# Tuning a nanobody against a bacterial phosphoesterase

The target is a phosphoesterase from Eubacteriales, possibly a single domain of a larger protein. The site is a mostly helical surface, formed by two stretches of helix and the loops around them.

Target sequence: MNVLVVSDTHGRIEPVVRYMLQNERLFDKVFHLGDHYKDALAIASATGREVIGIKGNCDPYADVSEDKLIDIEGKKILITHGHLYGVKYSLLRLHLHALENGLDMICFGHTHVATQTFEDGVMLFNPGSASEPRIGGYPSIGLVSISERGIFTTLIPLLQTQSSD

Starting nanobody (VHH): QVQLVESGGGLVQAGGSLRLSCAASGSIFSIEVAGWYRQAPGKQREVVATSLSEDLLIYADSVKGRFTISRDNDKNTVDLQMNNLKPEDTADYYCRAFTRLSPDKESIYWGQGTQVTVSS

The two are predicted to dock like this:
């Protein structure tokens, strides 16, 4: 199963929508990791695809969960924005949370920095920001392949939109 | 509540044109994202065109150069100009909109659809 993982769109969804419409057969599910949850709804409306979203630190009043636990192909995956776990300071709380709860993967955002780590049987994955990367980075999303054989993560840079449609 | 009402469907010969209109009514603060979808008999519903704003427009490859989406945020309308129509464009056409009901409330709505038939 292939999952598109999107985070920190901050109201700028065009590159994500274009990628999804041009690559409809490359993914089965879409996660949006917050900032903002309304962007998950906007992407779903623009593409006709279901988007499983959560709220971030910029939309604390959104009527949606902060975290969601999702089972895919026998893997336990948590999606979170990560701000409640202090991810800007350390990934230690996420890592310990995953071990404590027997998780195979946590997808997180908030830092606007793409991150891929695998330690102690746990994948911690941040797709970066789809619109507002940190200095020296580029806008990105993630493609996550999940099977009984493992979890593989790929970062996809979001290229500039072509002038012609 | 918000209602989306499509109009402009009908029967047209191949090579012809139709203009679909979608009017949003009810208590609406703004329309954020709007688009047109279609469903042919026995097929899955597909995206035809999406307007992310008045100026950010995205089209399905099958309609590029033939269809134009436009919207008027003052009138809360979303139109689809369909030119050089082909028999494979025959479908039920649906308007969909992501609307803001107040500064901090959003929702997604569908229209009931309008039928387009393109005869050869």
């Amino acid at each position: 199963m292939n999952v598109l993982v999107v985070s920190d769109t901050h109201g700028r969804i065009e590159p994500v929508v274009r990628y999804m419409l041009q690559n409809e057969r490359l993914f089965d599910k879409v996660f949006h990791l917050g900032d903002h949850y309304k962007d998950a709804l906007a992407i779903a409306s623009a593409t006709g695809r279901e988007v499983i979203g959560i709220k971030g630190n910029c939309d604390p009043y959104a009527d949606v969960s902060e975290d969601k636990l999702i089972d895919i192909e026998g893997k336990k995956i948590l999606i979170t924005h990560g701000h409640l776990y202090g991810v800007k300071y350390s990934l230690l709380r996420l890592h310990l949370h995953a071990l404590e709860n027997g998780l195979d993967m946590i997808c997180f955002g908030h830092t606007h920095v793409a991150t891929q780590t695998f330690e102690d049987g746990v994948m911690l994955f941040n797709p970066g920001s789809a619109s507002e990367p940190r200095i020296g980075g580029y806008p990105s999303i993630g493609l996550v392949s999940i099977s009984e054989r493992g979890i593989f993560t790929t970062l996809i840079p979001l290229l500039q939109t072509q002038s012609s449609d | 509540q918000v209602q989306l009402v499509e109009s402009g469907g009908g029967l047209v010969q191949a090579g012809g044109s139709l203009r679909l209109s979608c009017a949003a009514s009810g208590s609406i603060f703004s329309i954020e994202v709007a688009g047109w979808y279609r469903q042919a008999p026995g097929k899955q519903r597909e995206v035809v065109a999406t307007s992310l704003s008045e100026d950010l427009l995205i089209y399905a490859d099958s309609v590029k150069g033939r269809f134009t989406i436009s919207r008027d945020n003052d009138k809360n309308t979303v139109d689809l100009q369909m030119n050089n129509l082909k028999p494979e464009d025959t479908a039920d056409y649906y308007c969909r909109a992501f609307t803001r009901l107040s500064p901090d409330k959003e929702s997604i709505y569908w229209g009931q659809g309008t039928q387009v038939t393109v005869s050869s």

Every structure and outcome here is computed from models of the complex, not measured. Each trial modifies the parent sequence, meaning the best design so far. Residues are numbered sequentially along each chain, not by an antibody scheme.

## Trial 1: Leu56Thr + Ala97Ser

Leu56Thr + Ala97Ser is predicted to be beneficial. In CDR2, Leu56 only grazes target Glu14, whereas threonine settles against it, perhaps because a small polar side chain suits a charged neighbor. CDR3 position 97 brushes target Ser45 either way. Their separate effects are unknown, and both substitutions carry forward.

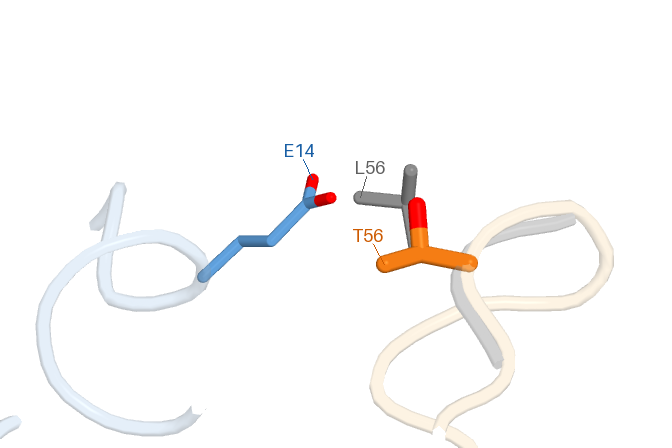
Leu56Thr beside target Glu14, with the old side chain gray, the new one orange and the target blue. Here and below, any dashes link polar atoms that lie close in one sampled model; the description keeps to bonds found in a majority of the models.

## Trial 2: Ile58Leu + Pro103Asp + Ile108Asn

The predicted effect of Ile58Leu + Pro103Asp + Ile108Asn is strongly positive, and all three join the parent sequence. Ile58 rests on target Val17, while leucine also reaches Arg18 and Leu21. Asn108 replaces a nonpolar contact with a hydrogen bond to target Ser45, a natural match for a hydroxyl. Position 103 has no lasting contact before or after. Together, the gains apparently outweigh binder Arg96's lost hydrogen bond to the backbone of target Ala44.

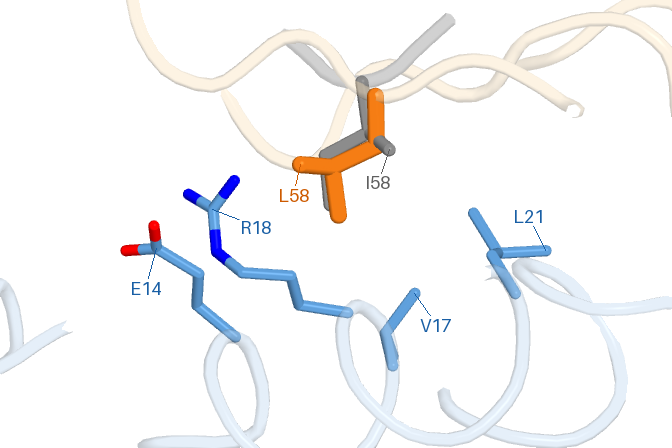
Ile58Leu with target Glu14, Val17, Arg18 and Leu21.

## Trial 3: Thr50Ile + Leu52Phe + Arg96Ser

Thr50Ile + Leu52Phe + Arg96Ser ranks far worse and is discarded. No reliable binding pose emerges, so explanations rest on the old contacts. Isoleucine lacks the hydroxyl that probably bonds Thr50 to the backbone of target Ala46. Phenylalanine may crowd target Ile13, Glu14 and Val17, and serine may fall short of target Ser45.

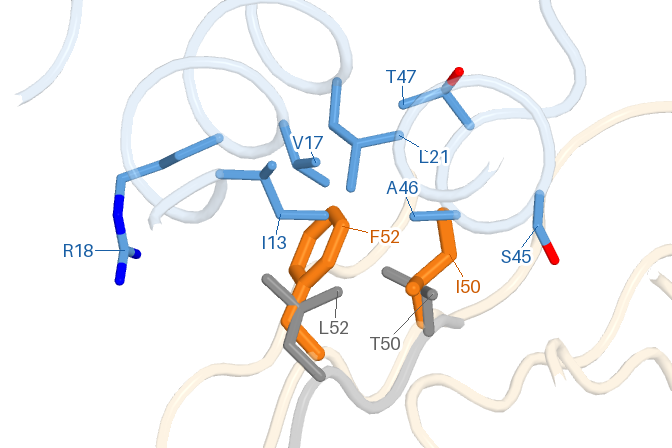
Leu52Phe and Thr50Ile overlaid on the parent pose, near target Ile13, Val17 and Ala46.

## Trial 4: Thr50Ser + Ser97Asp + Phe98Leu

Thr50Ser + Ser97Asp + Phe98Leu is computed to be highly unfavorable, so the parent sequence stands. The variant cannot be placed with confidence. Serine keeps a hydroxyl but offers less packing surface to target Ala46, and leucine may cover target Leu41 and Ala42 less well than Phe98. Asp97 could also introduce a poorly accommodated charge.

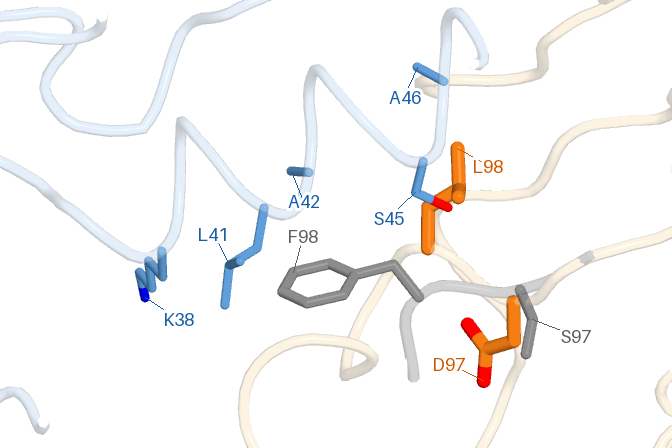
Phe98Leu and Ser97Asp overlaid on the parent pose, near target Leu41, Ala42 and Ser45.

## Trial 5: Val33Ile + Phe98Thr

Val33Ile + Phe98Thr is predicted to be strongly deleterious and is dropped. In CDR1, Ile33 keeps valine's contacts with target Ala42 and Ala46 but loses Ser45. Thr98 hydrogen-bonds to that serine, giving up the ring's packing on target Leu41 and Ala42, which may leave this nonpolar patch poorly covered. Binder Val47 gains target Leu21, but Leu52 loses target Val17, and binder Glu46 approaches the like-charged target Glu24.

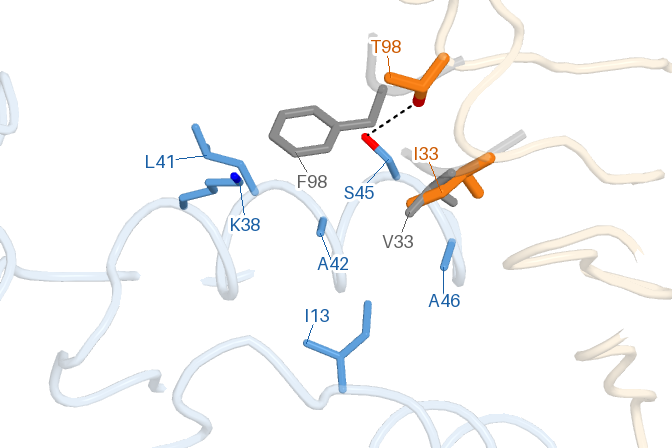
Val33Ile and Phe98Thr with target Leu41, Ala42, Ser45 and Ala46.

## Trial 6: Asp104Ser + Glu106Asp

With Asp104Ser + Glu106Asp, the design ranks far worse, and neither is kept. Position 104 makes no stable contact and 106 skims target Lys38 in both versions. Binder Arg100 now lies near that lysine, possibly repelling it, though Val47 gains packing and Arg96 a hydrogen bond. The contacts do not readily explain so large a drop.

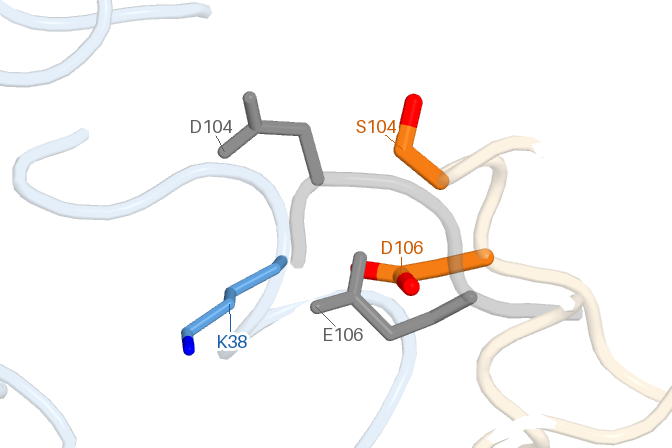
Glu106Asp and Asp104Ser with target Lys38.

## Trial 7: Phe98Thr + Arg100Phe

For Phe98Thr + Arg100Phe, the predicted effect is strongly negative, leaving the parent sequence unchanged. The modelled complex is too uncertain to interpret. Arg100 has no persistent contact to lose, so removing Phe98 from target Leu41 and Ala42 is a plausible cause in this background.

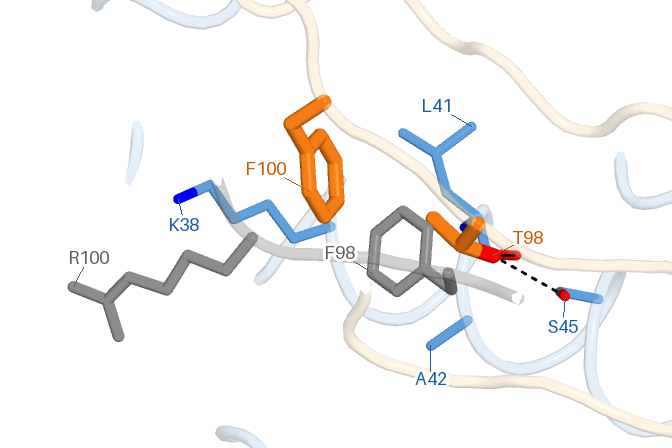
Phe98Thr and Arg100Phe with target Lys38, Leu41, Ala42 and Ser45.

## Trial 8: Val33Ala + Leu58Asp + Phe98Tyr

Val33Ala + Leu58Asp + Phe98Tyr is computed to be very unfavorable and is set aside. Without a trustworthy pose, the reasons are conjecture. Alanine shrinks the contact with target Ala42, Ser45 and Ala46, aspartate brings charge toward nonpolar target Val17 and Leu21, and tyrosine adds a hydroxyl near target Leu41.

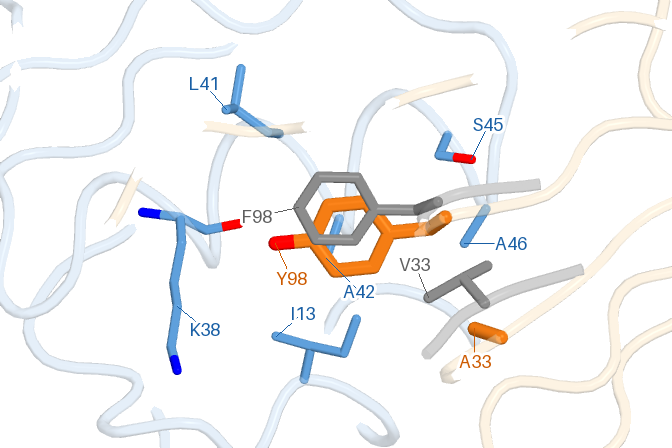
Phe98Tyr and Val33Ala overlaid on the parent pose, near target Leu41, Ala42 and Ala46.

## Trial 9: Val33Ile + Arg100Phe

Val33Ile + Arg100Phe ranks better and becomes the parent sequence. Unlike arginine, Phe100 packs against target Lys38 and Ala42, probably because a neutral ring can lie along lysine without repulsion. Ile33 again holds target Ala42 and Ala46 but not Ser45.

Elsewhere, binder Asp104 reaches target Tyr37, Arg96 bonds to the backbone of target Ser45, and Val47 takes over target Leu21 from Leu58. Each substitution fares badly when paired with Phe98Thr instead, suggesting that context matters.

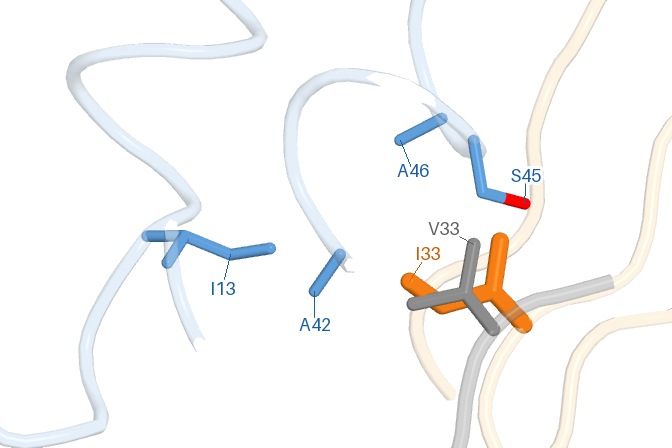
Val33Ile with target Ile13, Ala42, Ser45 and Ala46.

## Trial 10: Thr50Ile + Leu52Val

Thr50Ile + Leu52Val is predicted to be severely deleterious and is rejected. As in trial 3, no dependable pose is found, and losing Thr50's hydrogen bond to target Ala46 is a shared suspect. Position 52 changes both times, however, and valine may be too short to span target Ile13, Glu14 and Val17.

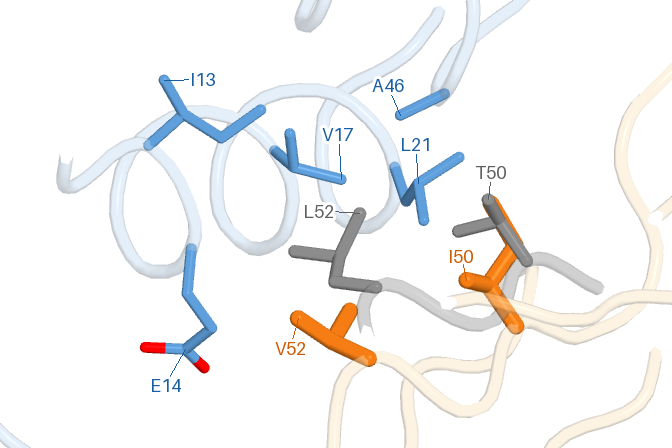
Thr50Ile and Leu52Val with target Ile13, Glu14, Val17 and Ala46.

## Trial 11: Asp104Ser + Lys105Arg

Asp104Ser + Lys105Arg is predicted to be neutral, so the parent sequence stays. Serine reproduces aspartate's contacts with target Tyr37, Ala62 and Asp63, including the hydrogen bond to Asp63's backbone, suggesting the charge is dispensable. Either residue at 105 merely grazes target Leu41. Binder Asp103 gains packing against target Lys38 and Ala62, while Phe100 loses target Ala42.

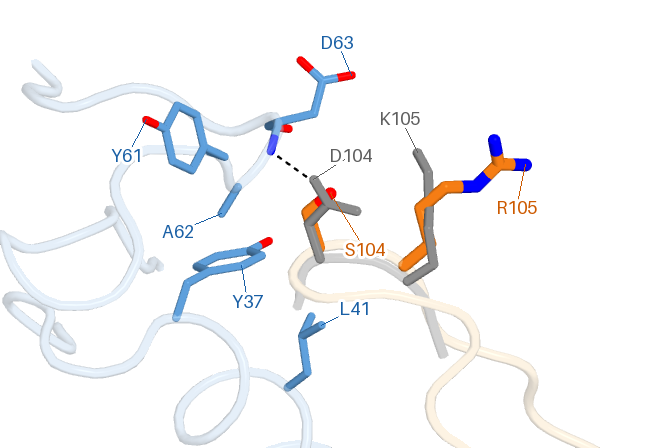
Asp104Ser and Lys105Arg with target Tyr37, Leu41, Ala62 and Asp63.

## Trial 12: Thr50Asn + Arg96Gln + Glu106Gln

Thr50Asn + Arg96Gln + Glu106Gln ranks much worse and goes no further. Its pose is unresolved. The replacements are polar, but their different reach may break the hydrogen bonds from Thr50 and Arg96 to the target backbone at Ala46 and Ser45. Glu106's contact with target Leu41 could also shift.

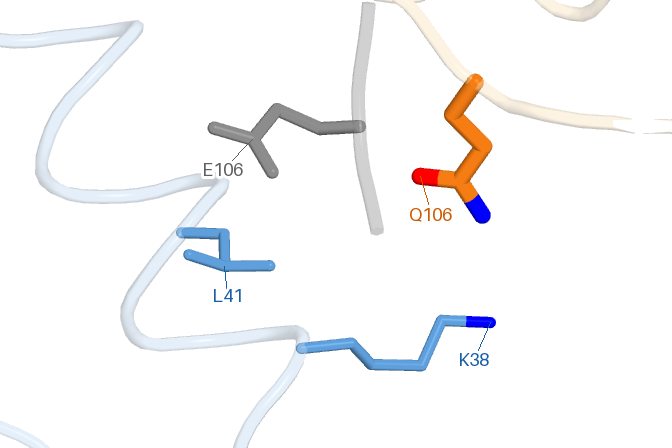
Glu106Gln overlaid on the parent pose, near target Lys38 and Leu41.

## Trial 13: Phe100Gly + Glu106Ser + Asn108Lys

The predicted effect of Phe100Gly + Glu106Ser + Asn108Lys is sharply negative, and none is retained. No convincing complex forms in the model, possibly because three CDR3 contacts are disturbed at once. Glycine removes the ring on target Lys38 and Ala42, serine shortens the side chain against target Leu41, and a long lysine replaces the asparagine bonded to target Ser45.

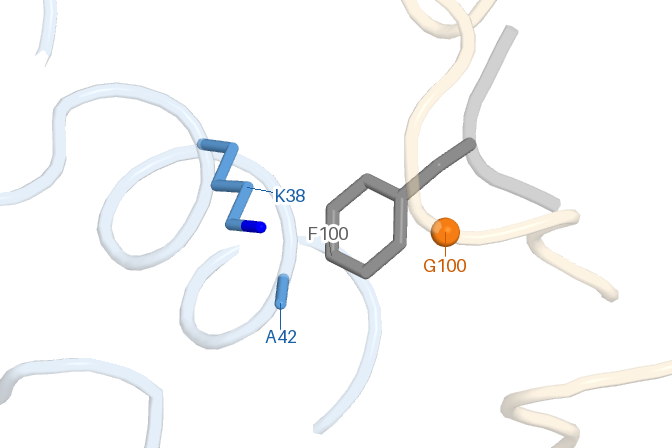
Phe100Gly with target Lys38 and Ala42.

## Trial 14: Thr56His + Asp103Tyr

Thr56His + Asp103Tyr is computed to be strongly unfavorable and is not adopted. In the parent sequence, Thr56 sits against target Glu14, and Asp103 lightly brushes target Tyr37, Lys38 and Ala62. Bulky rings may not fit at these edges, though the variant's placement is too uncertain to tell.

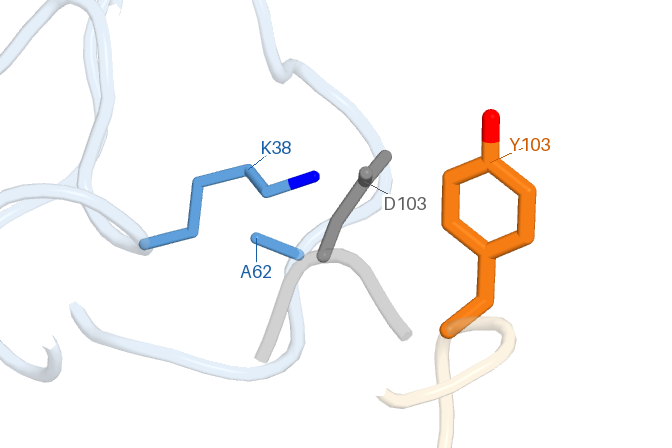
Asp103Tyr overlaid on the parent pose, near target Lys38 and Ala62.

## Trial 15: Ala34Met + Phe98Thr + Lys105Arg

Ala34Met + Phe98Thr + Lys105Arg is predicted to be beneficial, and all three are kept. Thr98 retains target Ser45 but gives up Leu41 and Ala42. Position 34 still has no stable target contact, and 105 still skims target Leu41. The new interactions lie elsewhere: binder Glu32 forms a salt bridge with target Lys38, Leu58 meets target Glu14, and binder Asp61 makes a backbone-to-backbone hydrogen bond with target Leu21.

Unlike in trials 5 and 7, Ile33 and Phe100 are both present and may cover for the missing ring. Met34 might also reshape the loops, but no variant separates these explanations.

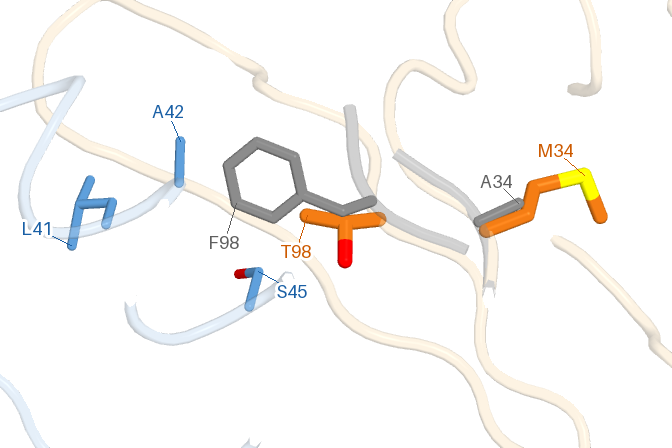
Phe98Thr and Ala34Met with target Leu41, Ala42 and Ser45.

## The resulting design

The best design combines trials 1, 2, 9 and 15. It ranks far better than the start, and its interface is confidently predicted.

Final sequence: QVQLVESGGGLVQAGGSLRLSCAASGSIFSIEIMGWYRQAPGKQREVVATSLSEDTLLYADSVKGRFTISRDNDKNTVDLQMNNLKPEDTADYYCRSTTFLSDDRESNYWGQGTQVTVSS

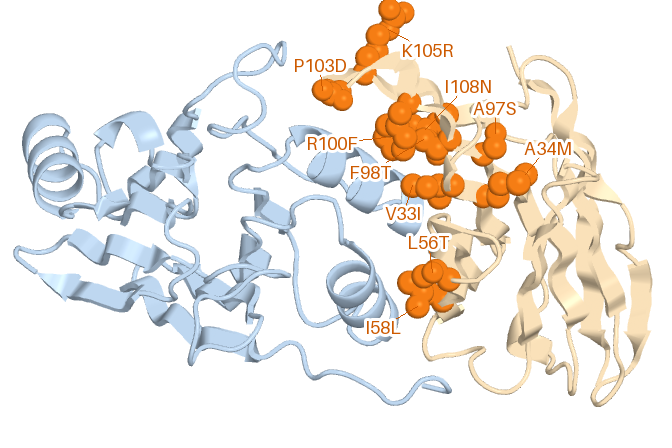
The final complex, with the target pale blue, the binder pale orange and side chains that differ from the start as orange spheres.

## What this target wants from a binder

The predictions favor nonpolar cover over both helical stretches. Binder Val47, Leu52 and Leu58 supply aliphatic side chains for target Ile13, Val17 and Leu21, with compact Thr56 beside target Glu14. Binder Ile33 and aromatic Phe100 together cover target Lys38, Leu41, Ala42 and Ala46.

They also favor well-placed hydrogen bonds: binder Tyr37, Thr50 and Arg96 to the target backbone at Ser45, Ala46 and Gly48, Asn108 to target Ser45, and aspartate or serine at 104 to the backbone of target Asp63. Acidic binder Glu32 complements target Lys38.

The models argue against replacing binder Thr50 or Leu52, putting charge at 58, adding rings at 56 and 103, or removing Phe98 without Ile33 and Phe100 in place. Since every trial combines substitutions, these cautions apply most securely to the combinations tested.